The starting design is a 113-residue nanobody, modelled with its CDR2 along a strand of the target, an ArsR family transcriptional regulator from candidate-phyla bacteria.

Target: MLNEVKQLMQSNPHCKVLLNAILGTPYIERQALVKKVGLPAENFEALLKSLEERLIVLELASQAEHSVESRVPKKIYVINPEMEQDIRGILGKS

Starting binder: DVQLVESGGGLVQPGGSLRLSCAASESIISKYDMAWYRQGPGEQRELVAVILSNGPKYYADSVKGRFTISRDNAKNMVYLLMSNLRPEDTAVYYCNRFFREPWGQGTQVTVSS

The two are predicted to dock like this:
Amino acid sequence: MLNEVKQLMQSNPHCKVLLNAILGTPYIERQALVKKVGLPAENFEALLKSLEERLIVLELASQAEHSVESRVPKKIYVINPEMEQDIRGILGKS
Amino acid sequence: DVQLVESGGGLVQPGGSLRLSCAASESIISKYDMAWYRQGPGEQRELVAVILSNGPKYYADSVKGRFTISRDNAKNMVYLLMSNLRPEDTAVYYCNRFFREPWGQGTQVTVSS
Repeated sequence: MLNEVKQLMQSNPHCKVLLNAILGTPYIERQALVKKVGLPAENFEALLKSLEERLIVLELASQAEHSVESRVPKKIYVINPEMEQDIRGILGKS
Repeated sequence: DVQLVESGGGLVQPGGSLRLSCAASESIISKYDMAWYRQGPGEQRELVAVILSNGPKYYADSVKGRFTISRDNAKNMVYLLMSNLRPEDTAVYYCNRFFREPWGQGTQVTVSS
């Protein structure tokens, strides 16, 4: 929903930062996204959840594999491919 | 243009398994992140799994633990191994480069008792 994204960007100045971070680094892991955006934890979680609920941002996870290092699934984020061009248009050409 | 041809679909009982295959017309499988998508009746196309060009694999929660994406660069093939299939997995399955069009014809998977 294009208008909902515009309204969210107006009400939360960090929305543009979060969307640009994911667009600039597709499949960004959660920890890297947190570091790149630099928001307090509460603000980050609320914003990310809001974008996921609107299907603007999609979360994917690794499976537990044979290796011990993959025992905890890694989460990565992408912009919904069906909305990517519209999101890029709203964000403008930086 | 690169052509992607999906195959391996069919009718299977719940709890069954299928392996889908994706053949590319060019040597793109090793260069790009590849993904499987699916579209059920009257639904929007859903991202199911992605395999990055450098190896990592990621899955939607709806298929995690049941589906495995894999790649054979020598054969220029991508696979989706589906196990413990459920009726809600019924869909046309598509293979593509992540974030890219056009779409192929897809391959129909029907899970029904």

Numbering runs sequentially along each chain, not by an antibody scheme. Binder Y58 lies against target L60, A61, S62, K74 and I76, while binder Y59 forms a backbone-to-backbone hydrogen bond with target A61. Binder D33, V50, L52 and F98 gather around target Y27.

Every structure and effect on binding described here comes from computation rather than experiment. Each candidate is built from, and compared with, the best design so far, called the parent.

Suppose K57S/Y58T is introduced into the binder. What happens to its binding?

Prediction: It probably weakens. In the parent's CDR2, K57 only grazes target S62, but Y58 covers a broad patch. Threonine is too small to replace that ring, a plausible cause, although the changes come together and the candidate cannot be placed reliably on the target.

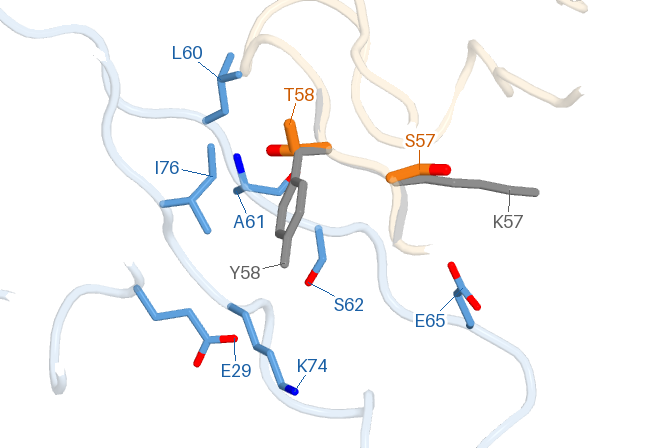
K57S/Y58T overlaid on the parent's pose, with old side chains gray, new ones orange and target residues, including L60 and I76, blue. Each close-up shows one of several predicted models, with close polar atoms joined by dashes; the text goes by what most predictions agree on, which may be fewer bonds.

How does L52F/Y59W alter the interaction between binder and target?

Prediction: The interaction is diminished. Binder L52 rests on target Y27, and binder Y59 on target Q63. Larger rings might crowd these CDR2 sites, but no dependable arrangement emerges to show it.

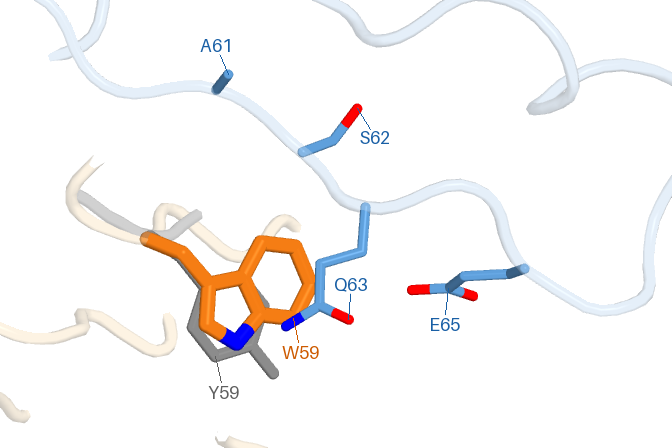
Y59W overlaid on the parent's pose, near target A61, S62 and Q63.

Is K57A expected to increase the binder's affinity for the target?

Prediction: No, little change is expected, and the parent stays. Lysine only brushes target S62, and alanine brushes S62 and Q63, suggesting that the long, charged side chain contributes little here. Elsewhere, binder F98 gains contact with target P81.

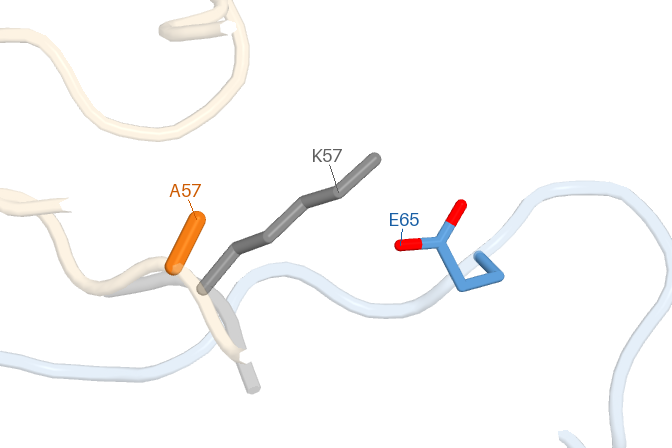
K57A shown with target E65.

Does the D33G/L52I/Y59R candidate outperform the parent at binding?

Prediction: No, it underperforms, and its position on the target is uncertain. Glycine removes the CDR1 side chain that hydrogen-bonds to target Y27, isoleucine reshapes another contact with that ring, and arginine puts a charge where tyrosine meets target Q63. Any of these could contribute.

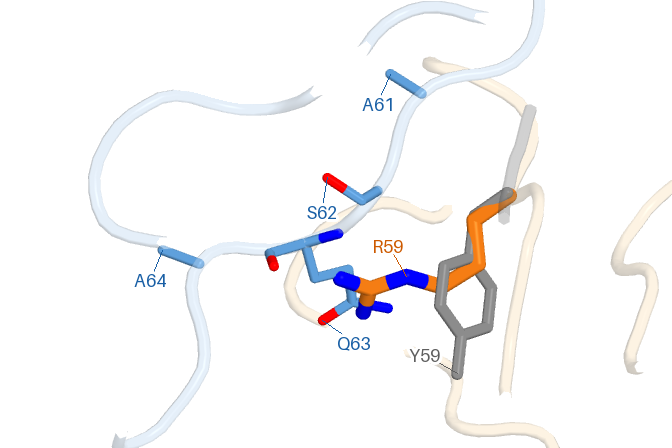
Y59R overlaid on the parent's pose, near target A61 and Q63.

Suppose the binder receives F98K. What happens to its binding?

Prediction: It likely improves greatly, and this candidate becomes the parent. In CDR3, phenylalanine lies against target Y27 and V78, whereas lysine lies against target P26. Lysine's hydrocarbon stem can pack against proline, but this exchange of contacts does not explain so large a gain.

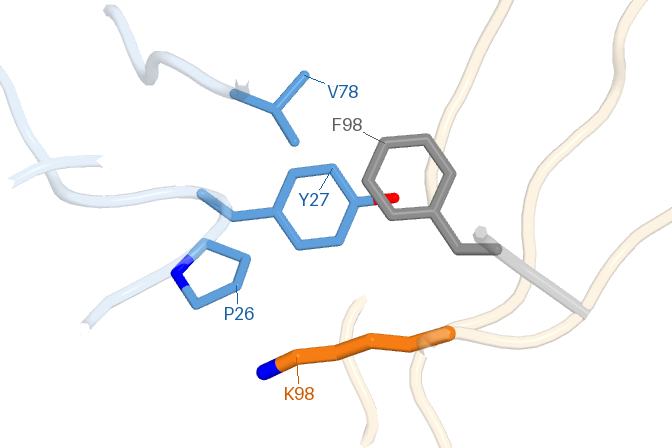
F98K shown with target P26, Y27 and V78.

How does L52E/F99Y alter the interaction?

Prediction: It is greatly diminished. In the parent, L52 touches target Y27 and F99, in CDR3, touches target P26. Both replacements are more polar, but without a trustworthy model of the complex the cause remains open.

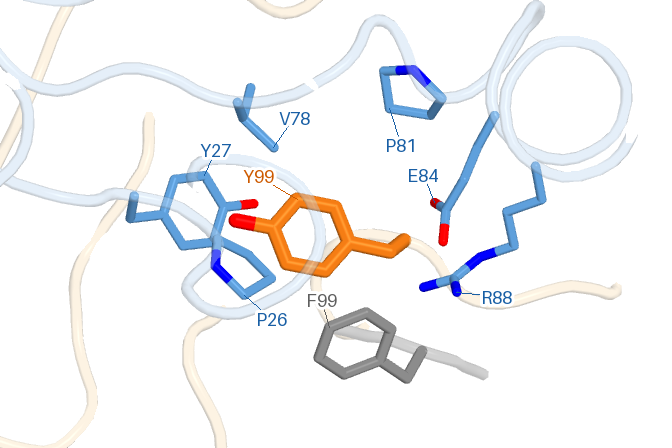
F99Y overlaid on the parent's pose, near target P26, V78 and E84.

Is L52E/Y59L/F99Y expected to raise affinity?

Prediction: No, a large decrease is expected. This repeats the previous pair and also replaces the binder ring beside target Q63. Leucine could in principle keep the backbone bond to target A61, but it does not rescue the pair in this parent, and the new contacts are unresolved.

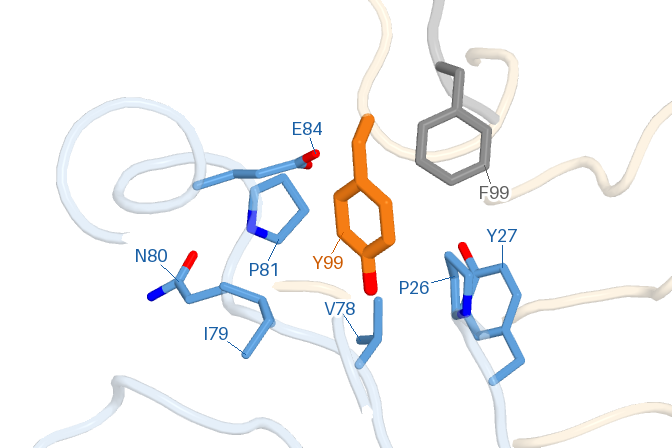
F99Y overlaid on the parent's pose, near target P26, I79 and P81.

Does D33G/K57A/Y58R bind better than the parent?

Prediction: No, it does far worse, with no convincing placement. K57A alone is neutral in the starting design, so suspicion falls on removing binder D33 from target Y27, or on exchanging the Y58 ring for a charge beside the target's hydrophobic L60 and I76.

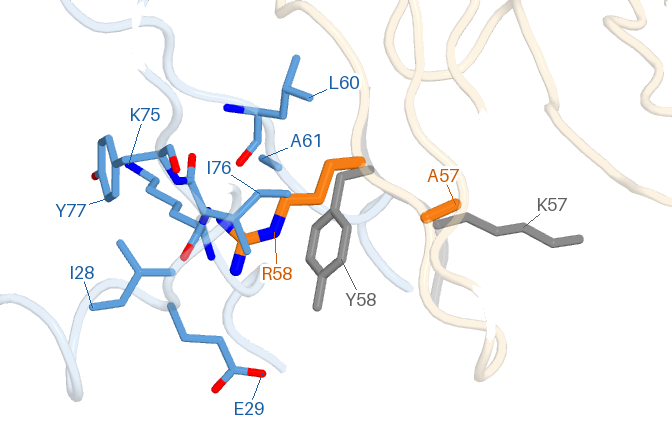
K57A/Y58R overlaid on the parent's pose, near target L60, K75 and I76.

Suppose K57A/F99Y is introduced. How does binding respond?

Prediction: It likely improves, and both changes join K98 in the new parent. Binder position 57 still only skims target S62. Where F99 touches target P26, Y99 instead meets P81 and E82 and hydrogen-bonds to E82. Tyrosine's ability both to pack and to donate a hydrogen bond may explain the gain, though neither change is tested alone in this parent.

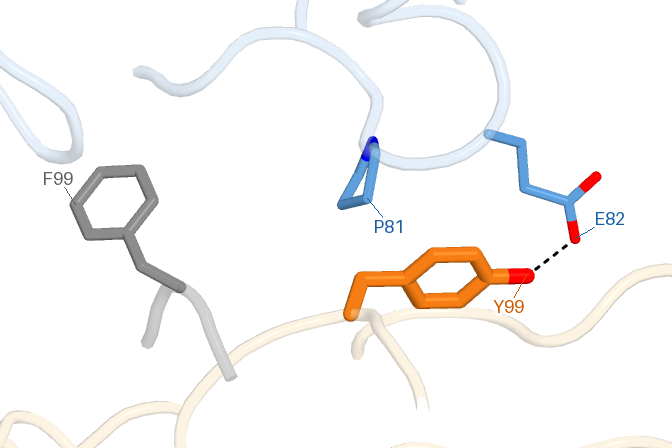
F99Y near target P81 and E82, with the old binder overlaid on the new pose.

What does L52R do to the interaction?

Prediction: It is sharply diminished. Arginine keeps leucine's contact with target Y27 and even adds a hydrogen bond to its backbone, so the contacts do not explain the loss. Accommodating a long, positive side chain here may cost more than the bond returns.

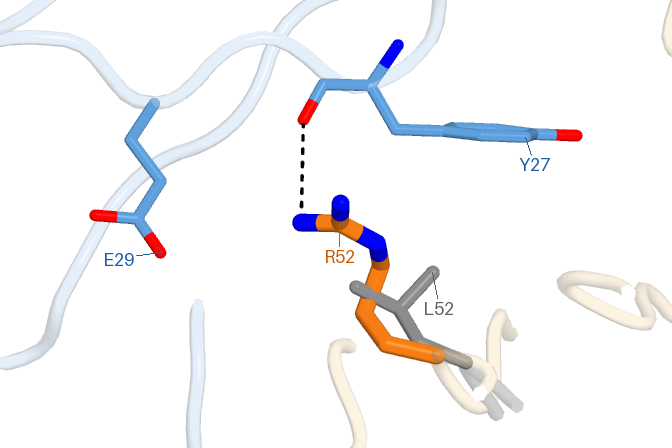
L52R shown with target Y27 and E29.

Should A57L/Y58R/Y59F increase affinity?

Prediction: No, a steep decrease is expected, and the binding geometry is uncertain. The changes enlarge the residue grazing target S62, replace the ring on target L60 and I76, and remove a hydroxyl from the ring beside target Q63. Losing Y58 is again a plausible, unisolated cause.

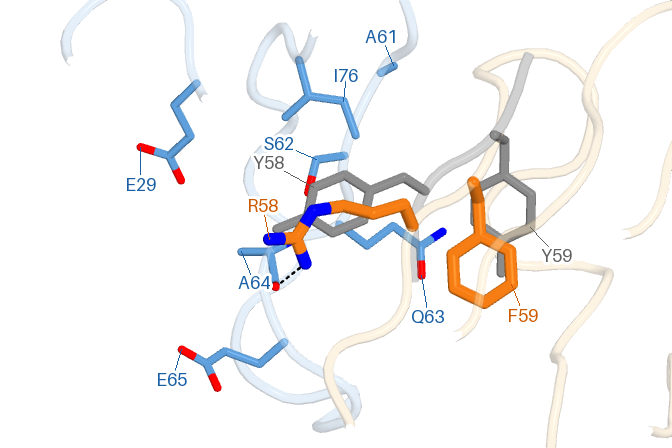
Y58R/Y59F shown with target A61, S62, Q63 and I76.

Does V50I/L52I/Y58K outperform the parent?

Prediction: No, it falls far short, and its contacts cannot be assigned reliably. In the parent, V50 touches target Y27 and L60, and L52 also meets Y27. The isoleucines preserve hydrophobic character while altering shape. Lysine at 58 is the more drastic change, giving up a flat packing surface for a flexible, charged chain.

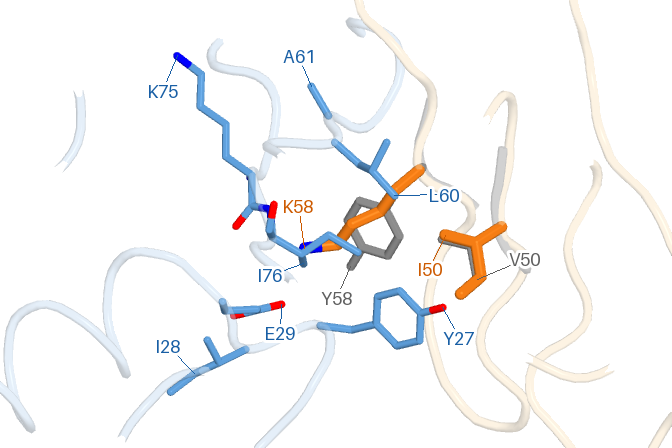
V50I/Y58K overlaid on the parent's pose, near target Y27, L60 and I76.

Suppose Y99D is made in the binder. What happens to binding?

Prediction: It probably weakens. Aspartate still touches target P81 but loses tyrosine's packing and hydrogen bond with E82, and it brings a negative charge close to target E84. Lost contact and repulsion from this acidic patch are both reasonable explanations.

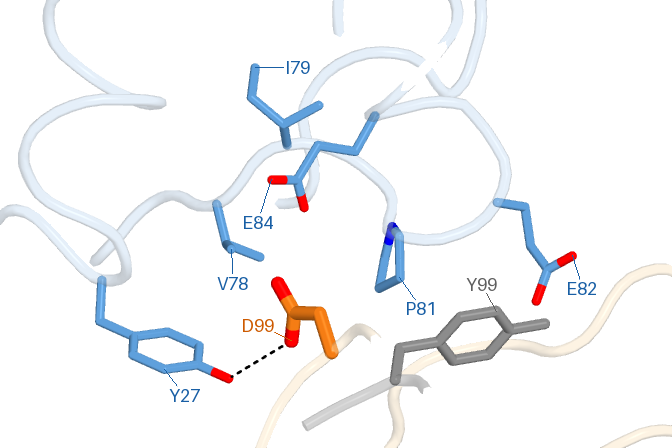
Y99D shown with target P81, E82 and E84.

How does L52E/Y59L/K98F alter the interaction?

Prediction: It is enhanced, and all three changes pass into the new parent. Binder K98 by now has no stable contact, whereas the restored F98 lies against target Y27, V78 and P81. Binder E52 still meets Y27, and L59 retains both the backbone bond to target A61 and the contact with Q63.

Elsewhere, binder D33 regains its hydrogen bond to target Y27, binder L47 reaches target P81, and binder A57 pairs its backbone with that of target Q63. Binder V50 and Y58 lose contact with target L60 and K74, respectively, and binder F67 loses its backbone bond to Q63.

This design differs from the much poorer L52E/Y59L/F99Y candidate only in having A57 and F98. The effect of a change therefore appears to depend on the residues that accompany it.

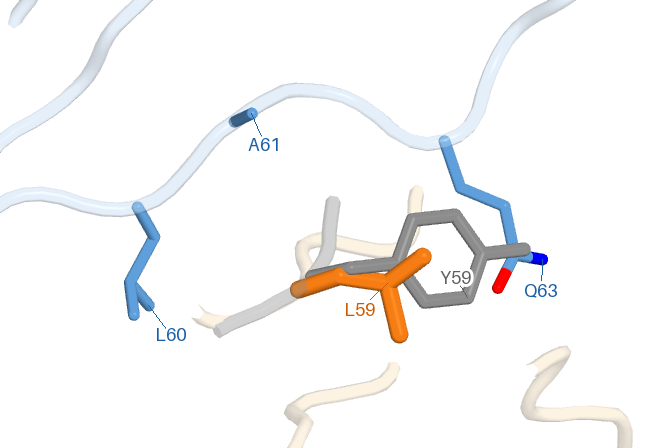
Y59L shown with target L60, A61 and Q63.

Is I28T/E101S expected to increase affinity?

Prediction: No, it should stay about the same, and the parent is kept. Binder position 28, in CDR1, has no lasting target contact with either side chain. Serine at 101, in CDR3, removes a negative charge near target E82 but makes no lasting contact, suggesting that this repulsion matters little.

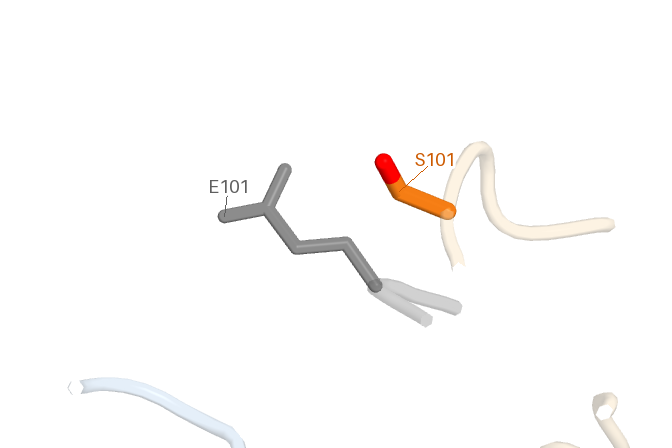
E101S, with no target residue close enough to be drawn.

Does A57H/L59Q bind better than the parent?

Prediction: No, it underperforms. Both CDR2 positions keep their backbone bonds and their contact with target Q63, and glutamine adds a hydrogen bond to it. In the binder's framework, a backbone bond to Q63 shifts from I69 to F67, and K64 loses contact with target A61. These exchanges do not clearly explain the decline.

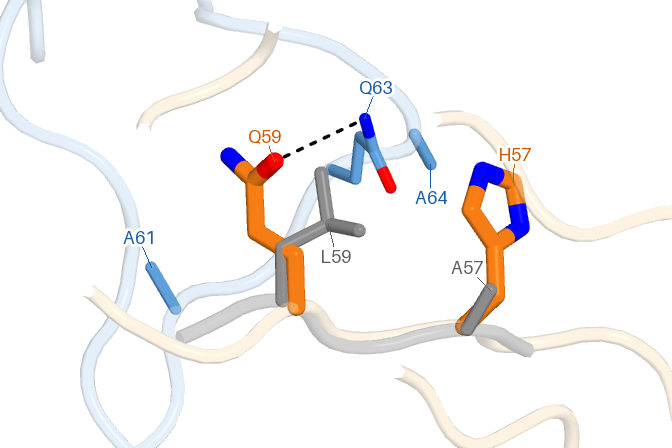
A57H/L59Q shown with target A61, Q63 and A64.

The best design overall comes from the L52E/Y59L/K98F step and differs from the start by L52E/K57A/Y59L/F99Y. It is predicted to bind far better than the starting design, with moderate confidence in its modelled interface.

Final binder: DVQLVESGGGLVQPGGSLRLSCAASESIISKYDMAWYRQGPGEQRELVAVIESNGPAYLADSVKGRFTISRDNAKNMVYLLMSNLRPEDTAVYYCNRFYREPWGQGTQVTVSS

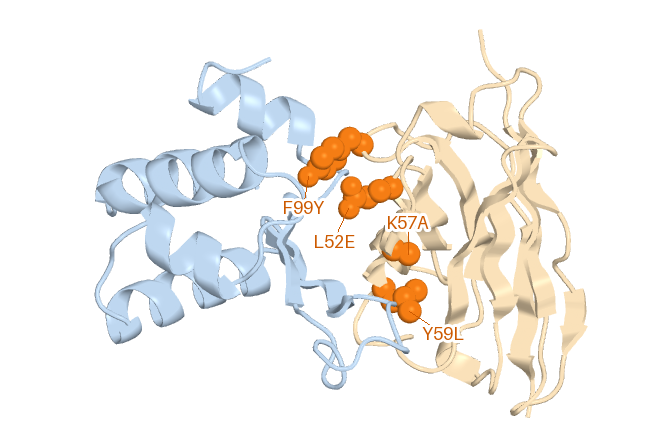
The whole final complex, with the target pale blue, the binder pale orange and side chains that differ from the start as orange spheres.

Against this target, the predictions favor a CDR2 whose backbone pairs with target Q63 and A61 through binder positions 57 and 59, where alanine and leucine fare better than histidine and glutamine. Between them, they favor Y58, whose ring covers target Y27, L60 and I76. Every candidate replacing it does worse, though always alongside other changes.

Around target Y27, the favored design has a hydrogen bond from binder D33 and packing from V50, E52 and F98. Positions 52 and 98 depend on context: lysine at 98 helps the starting design greatly, while glutamate at 52 features in a gain only alongside A57 and F98. At binder position 99, the predictions favor tyrosine, which in the final model rests on target I79, P81 and E84 and hydrogen-bonds to the I79 backbone. The framework adds hydrophobic packing from L47 and salt bridges from binder R45 and D61 to target E82 and K75, respectively.

The predictions argue against arginine at binder position 52, aspartate at 99 and small or positively charged replacements at 58, and against assuming that an extra hydrogen bond means tighter binding.